# Recognition of a Tardiphaga DUF982 protein by a helical minibinder

The binder covers a surface formed by two helical stretches and an adjoining loop of a DUF982 domain-containing protein from Tardiphaga. Valine, methionine, alanine and proline make a nonpolar patch there, bordered by charged side chains.

Target sequence: MIFEPIRLMPGAPGQPPAKDRTIFSLLAAIRWVQRYVNSEAKTTPRWVKLIAVLNDATAGRIDPPEVRTALHVALMAEGWAMPDELEQPHVFQSAAPNDS

Starting binder, 76 residues: SSPEEQRKAKRDRLIRLALPDLREYIEAAAKLGDPEKRQAKFDKVRRRLRYFASVASDAKTKRQIAELLRLIDENA

Predicted structure:
Amino acid sequence: MIFEPIRLMPGAPGQPPAKDRTIFSLLAAIRWVQRYVNSEAKTTPRWVKLIAVLNDATAGRIDPPEVRTALHVALMAEGWAMPDELEQPHVFQSAAPNDS
Amino acid sequence: SSPEEQRKAKRDRLIRLALPDLREYIEAAAKLGDPEKRQAKFDKVRRRLRYFASVASDAKTKRQIAELLRLIDENA
Repeated sequence: MIFEPIRLMPGAPGQPPAKDRTIFSLLAAIRWVQRYVNSEAKTTPRWVKLIAVLNDATAGRIDPPEVRTALHVALMAEGWAMPDELEQPHVFQSAAPNDS
Repeated sequence: SSPEEQRKAKRDRLIRLALPDLREYIEAAAKLGDPEKRQAKFDKVRRRLRYFASVASDAKTKRQIAELLRLIDENA
């Protein structure tokens, strides 16, 4: 499952300090949450709601744009993504997509 | 509408979708007994809301952000 990329803010977890780190697949989102959202945060309503969306998406219940919106909202609420999106630069890139 | 207006509308919608999460965060923080932890959480969410207010374009979004800022002040 692939979706329009979300750019992480420089202060978001996921070193090294790449200013334009992005998440653009279901698999990348799952791995990112597992790696960078700690155990205590995973029990909070913010991350419980997102994890439920990611699980439903794995089961094929949720389409890519809805997964992206849920991920973006959680990242914005944490301060790890901007409400603005880099829609056009990612459309013109030839980089391989993240696998789902 | 123009591509710029469409981008602004999408941004405002994303902000509004994040506000229920921030309300829950404020309400949870208000229940903390430790004043230093409570104040730190209020400062964090206030910074987030002020940033959203600085980029929000429509009046509905700005009103909803202002409501949450008042909620923090009422519980501070």

All structures here are predicted, and every binding outcome is computed from their interfaces rather than measured. Each design is built on the best one so far, called the reference, and compared with it.

## 1. L22D

L22, on the binder's first helix, rests against target A77. Aspartate here is predicted to weaken binding greatly. The variant cannot be placed reliably on the target, perhaps because a carboxylate is costly to bury against a methyl group.

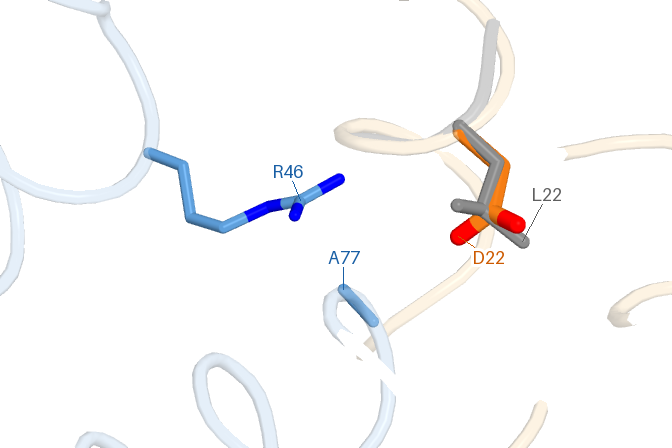
L22D overlaid on the reference pose near target R46 and A77, with the old side chain gray, the new one orange and target residues blue. Throughout, dashed lines are the polar contacts of just the one model drawn; the discussion ignores those that don't recur across predictions.

## 2. L22H

Histidine replaces the same leucine beside target A77. The design scores far below the reference, and its position is uncertain. A polar ring seems a poor replacement for this aliphatic contact.

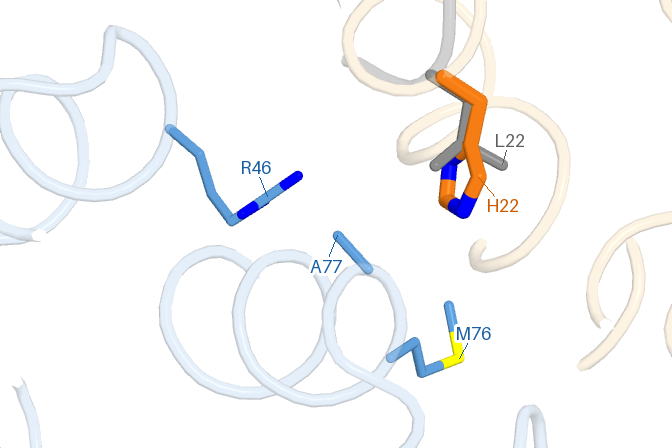
L22H with target R46, M76 and A77.

## 3. K10S+I15W

On the first helix, K10 has no stable partner, while I15 lies against target P83. Predicted affinity decreases sharply, and no dependable arrangement emerges. Tryptophan may crowd the target loop, though the serine could also contribute.

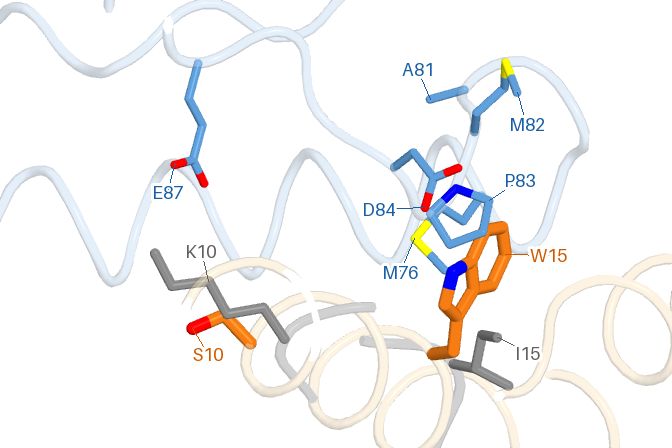
K10S+I15W overlaid on the reference pose, with target residues including M76, M82 and P83.

## 4. R48K+V55R

On the binder's second helix, R48 lies along target A77, E78 and G79, hydrogen bonding to the backbone of the first two; V55 grazes target P83. Computed binding goes down steeply. The complex is poorly defined, and either lysine's shorter reach or the added charge at 55 could be responsible.

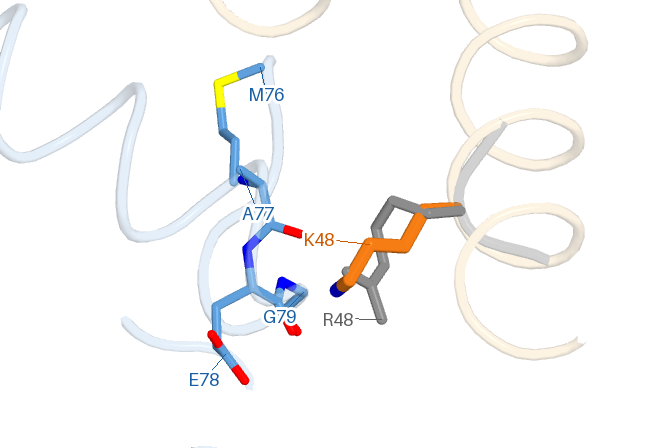
R48K overlaid on the reference pose beside target M76, A77, E78 and G79.

## 5. Y51F

Y51, on the second helix, leans on target P83. Removing its hydroxyl is predicted to strengthen binding, and this design becomes the reference. F51 touches both M82 and P83 of the target, while binder R48 loses its hydrogen bond to A77 and its contact with E78. A less polar ring probably suits the methionine and proline better.

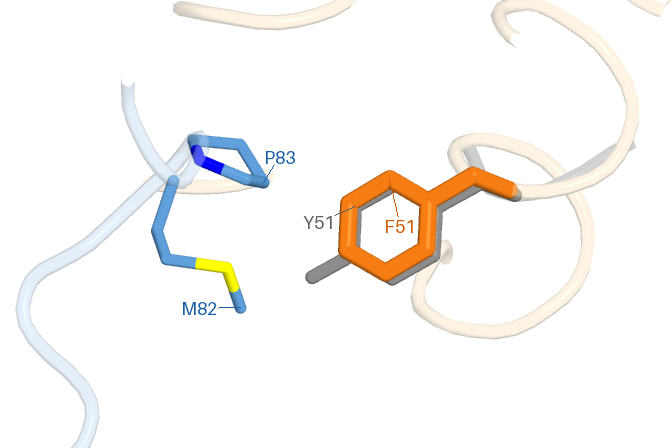
Y51F with target M82 and P83.

## 6. F52L

The neighbouring binder residue, F52, covers target M76. With leucine, the design scores far below the reference and has no trustworthy placement. Hydrophobicity alone appears insufficient, since methionine may favor the broad face of an aromatic ring.

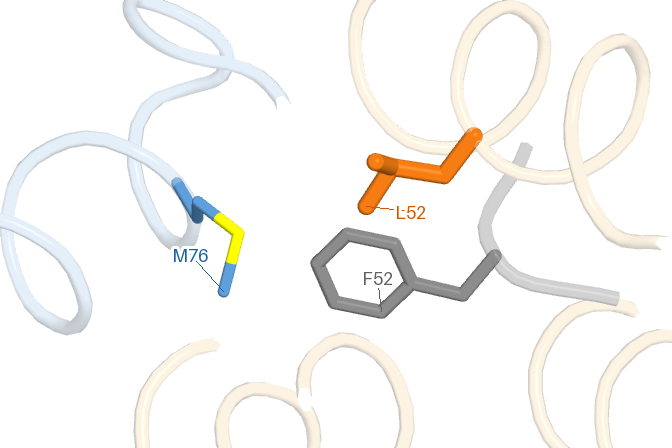
F52L with target M76.

## 7. D21R+F52N

D21, on the first helix, forms a salt bridge with target R46 and touches A77; F52 meets target M76. Predicted affinity decreases greatly, leaving the binding geometry unresolved. Repulsion from R46 and loss of the aromatic contact are both plausible causes.

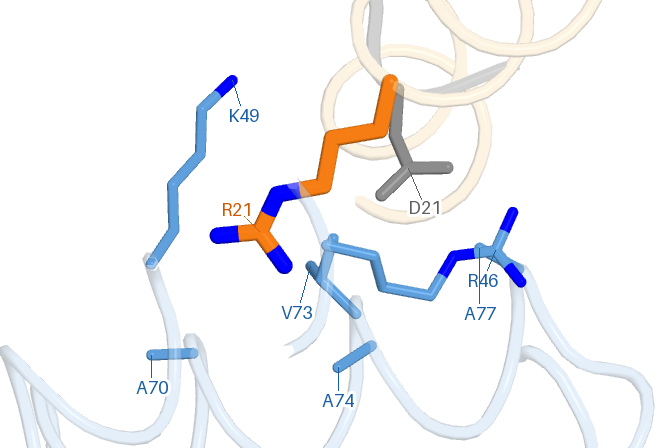
D21R overlaid on the reference pose, with target residues including R46, K49 and A77.

## 8. A18I

A18, on the first helix, only brushes target V73 and M76. Isoleucine is predicted to weaken binding severely. No reliable complex is available to explain this, but the side chain may be too large for the gap.

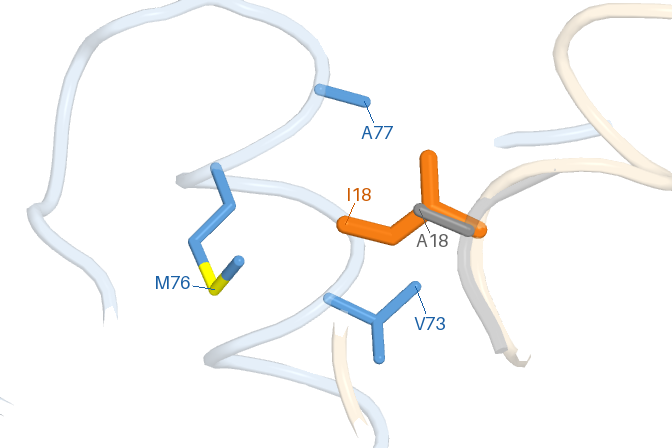
A18I with target V73, M76 and A77.

## 9. A18V+R48I

Binder A18 skims target V73 and M76, and R48 now rests on target G79. Computed binding goes down sharply, and the binder's position is unclear. The valine might crowd the interface, or isoleucine might fit poorly where the flexible arginine lies.

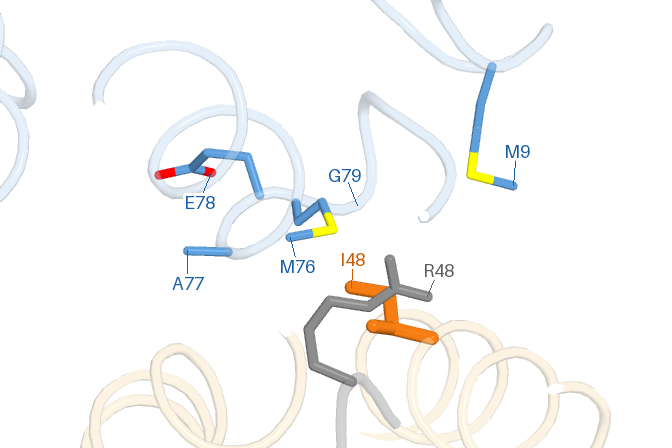
R48I with target M9, M76, A77, E78 and G79.

## 10. A18V+Y25S

Both first-helix residues make only marginal contact, A18 with target V73 and M76, and Y25 with target R46. Predicted affinity increases, and the pair joins Y51F in the new reference.

V18 nestles against target V73, M76 and A77, and S25 hydrogen bonds to R46, while binder D21 loses contact with A77. Valine may fill a small gap and serine add a polar anchor, but their contributions cannot be separated. Since valine is accepted here, R48I is the likelier liability in design 9.

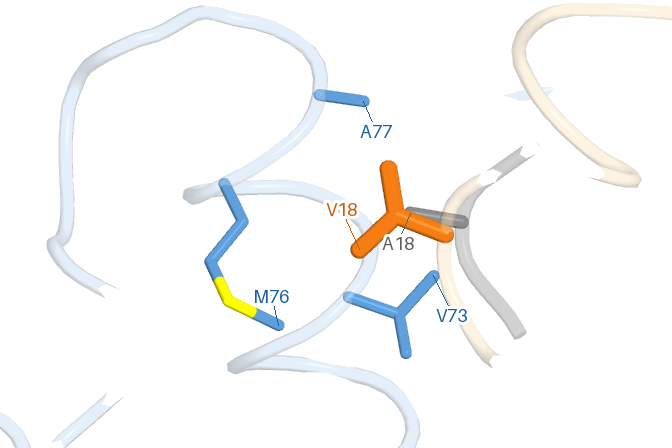
A18V with target V73, M76 and A77.

## 11. D21E+L22K

Binder D21 pairs with target R46, and L22 sits on target A77. The design scores far below the reference. E21 keeps the salt bridge, and K22 hydrogen bonds to the A77 backbone but brings positive charge close to R46. Among other shifts, binder S25 loses its bond to R46, and E24 its salt bridge to target K49. Repulsion may contribute, although D21E cannot be excluded.

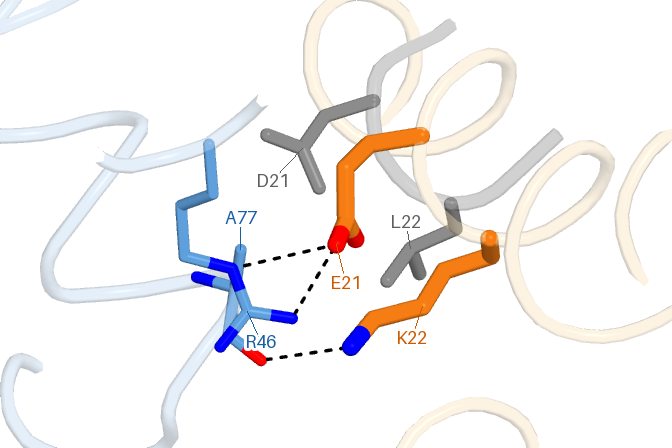
D21E+L22K with target R46 and A77.

## 12. V18L

Binder V18 contacts target V73, M76 and A77. With leucine, computed binding goes down. The same partners remain, so the contacts do not explain the loss. Taken with A18I, the result suggests limited room for anything larger than valine.

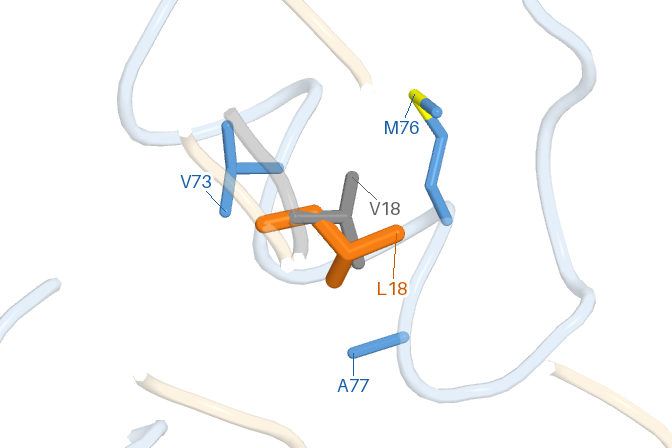
V18L with target V73, M76 and A77.

## 13. S25Q+F52W

Binder S25 hydrogen bonds to target R46, and F52 now spans target M76 and P83. These substitutions are predicted to weaken binding. W52 keeps both partners, whereas Q25 bonds to the target A77 backbone instead, and binder E24 parts from K49. The cost may lie in the rearranged polar contacts or in tryptophan's bulk.

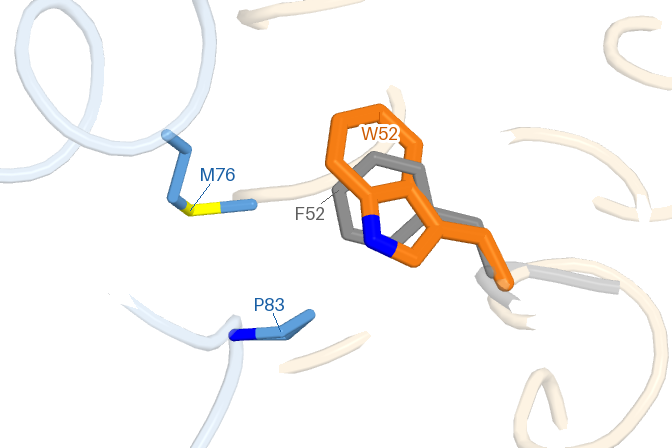
F52W with target M76 and P83, the reference binder overlaid on the new pose.

## 14. R7I+R11V

Early in the first helix, R7 touches target E85 and R11 touches target P83. Predicted affinity is essentially unchanged, and the reference stays. I7 still meets E85, while V11 reaches target P83, E85 and L86. The arginines' charges therefore seem dispensable, unless the new packing offsets their loss.

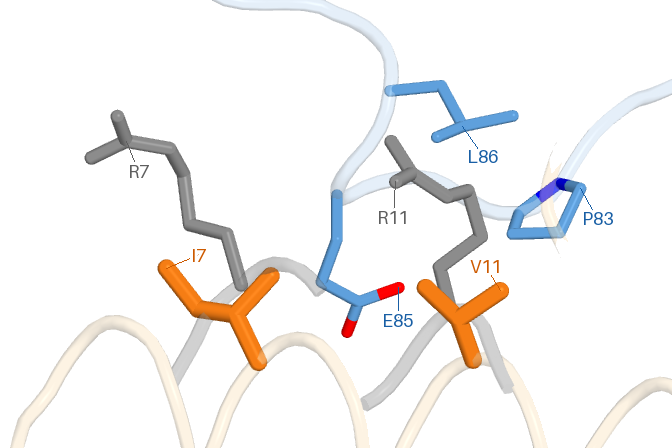
R7I+R11V with target P83, E85 and L86.

## 15. R11E+F52S

Binder R11 and F52 both contact target P83, and F52 also covers M76. The design scores below the reference. The binder adopts a different pose, in which neither new residue has a lasting partner. Losing the ring probably matters, and glutamate may also be unwelcome near the acidic target loop.

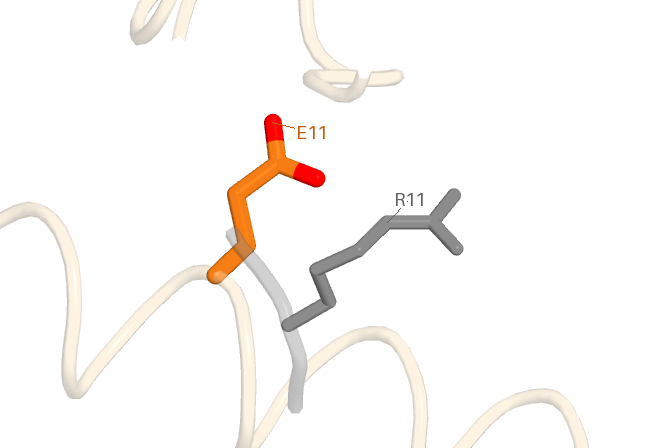
R11E with the reference binder overlaid on the new pose and no target residue near enough to draw.

## 16. I15A+L17I

On the first helix, I15 presses against target P83, while L17 grazes target T69 and V73. Computed binding goes down steeply. I17 settles against V73, but A15 no longer holds the loop, and binder L14 and R7 lose target M76 and E85, respectively. The packing gained apparently fails to replace the packing lost.

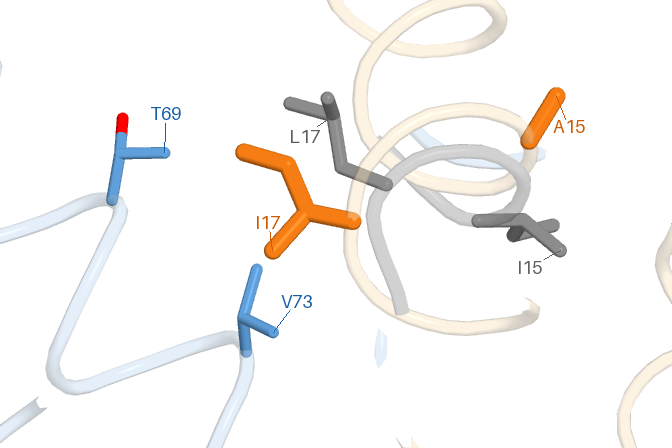
I15A+L17I with target T69 and V73, the reference binder overlaid on the new pose.

## 17. E24A

E24, on the first helix, forms a salt bridge with target K49. The design scores about level with the reference and is not carried forward. A24 has no persistent contact, which suggests the bridge adds little, as is common for ion pairs exposed to water.

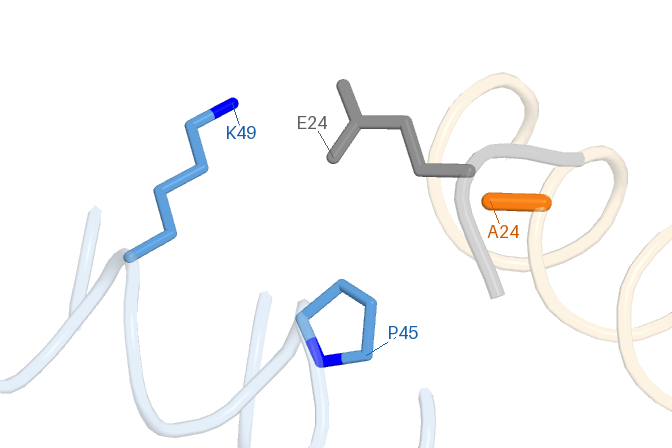
E24A with target P45 and K49.

## 18. L17F+L22I

Binder L17 lightly contacts target T69 and V73, and L22 rests on target A77. Predicted affinity decreases greatly, with no well-defined complex. Either the larger ring or isoleucine's branching near the backbone could spoil the fit.

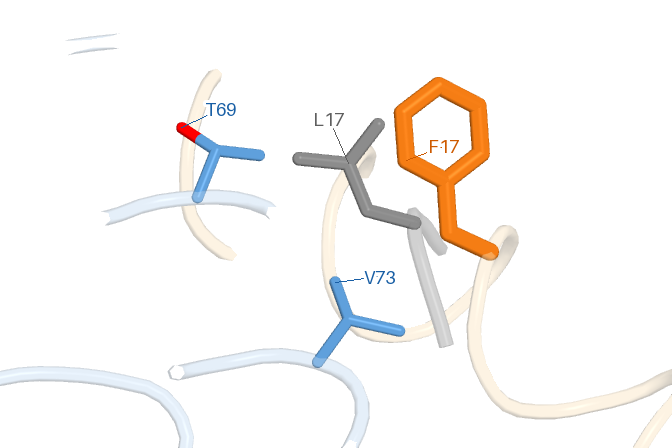
L17F with target T69 and V73.

## 19. D21E+F51Y

Binder D21 lies against target R46 in a salt bridge, and F51 touches target M82. The pair is predicted to weaken binding greatly. Yet E21 bridges to both R46 and K49 of the target and adds a backbone hydrogen bond with R46, while Y51 meets M82 and P83. These contacts do not explain the loss. Design 5 suggests that the restored hydroxyl has a cost, and the longer acid may add to it.

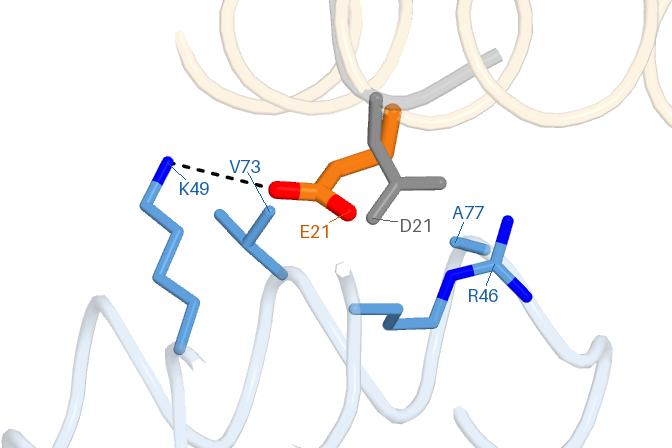
D21E with target R46, K49, V73 and A77.

## What the target favors

The best design is design 10, which carries A18V+Y25S+Y51F. It scores far above the starting binder, and its interface is predicted with confidence.

Final sequence: SSPEEQRKAKRDRLIRLVLPDLRESIEAAAKLGDPEKRQAKFDKVRRRLRFFASVASDAKTKRQIAELLRLIDENA

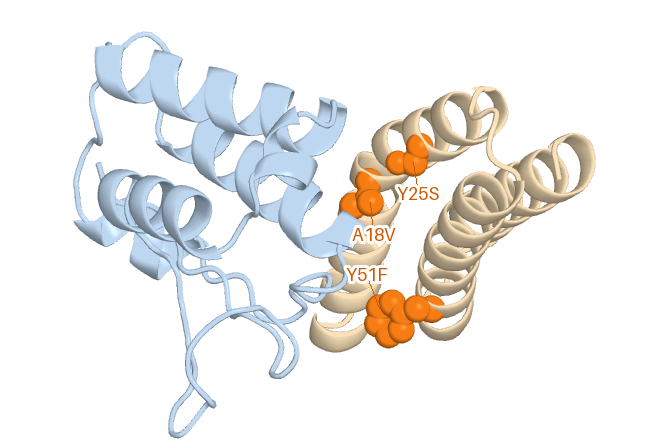
The final complex, with the target pale blue, the binder pale orange and the side chains changed by A18V+Y25S+Y51F as orange spheres.

The predictions favor closely sized nonpolar side chains over target V73, M76 and A77: valine at binder position 18, leucine at 22 and phenylalanine at 52, accompanied by the untested L14. Against target M82 and P83, they favor phenylalanine over tyrosine at 51 and, on the evidence of paired substitutions, isoleucine at 15.

Around this patch, the preferred design offers aspartate at 21 and serine at 25 to target R46, and keeps arginine at 48 beside target G79, though none of these is tested alone. Binder positions 7, 11 and 24 appear more tolerant.

The predictions argue against polar or charged residues at 22, anything larger than valine at 18, loss of the ring at 52 and, probably, positive charge near target R46. They do not consistently reward extra salt bridges, so the fit of the nonpolar center appears to deserve priority.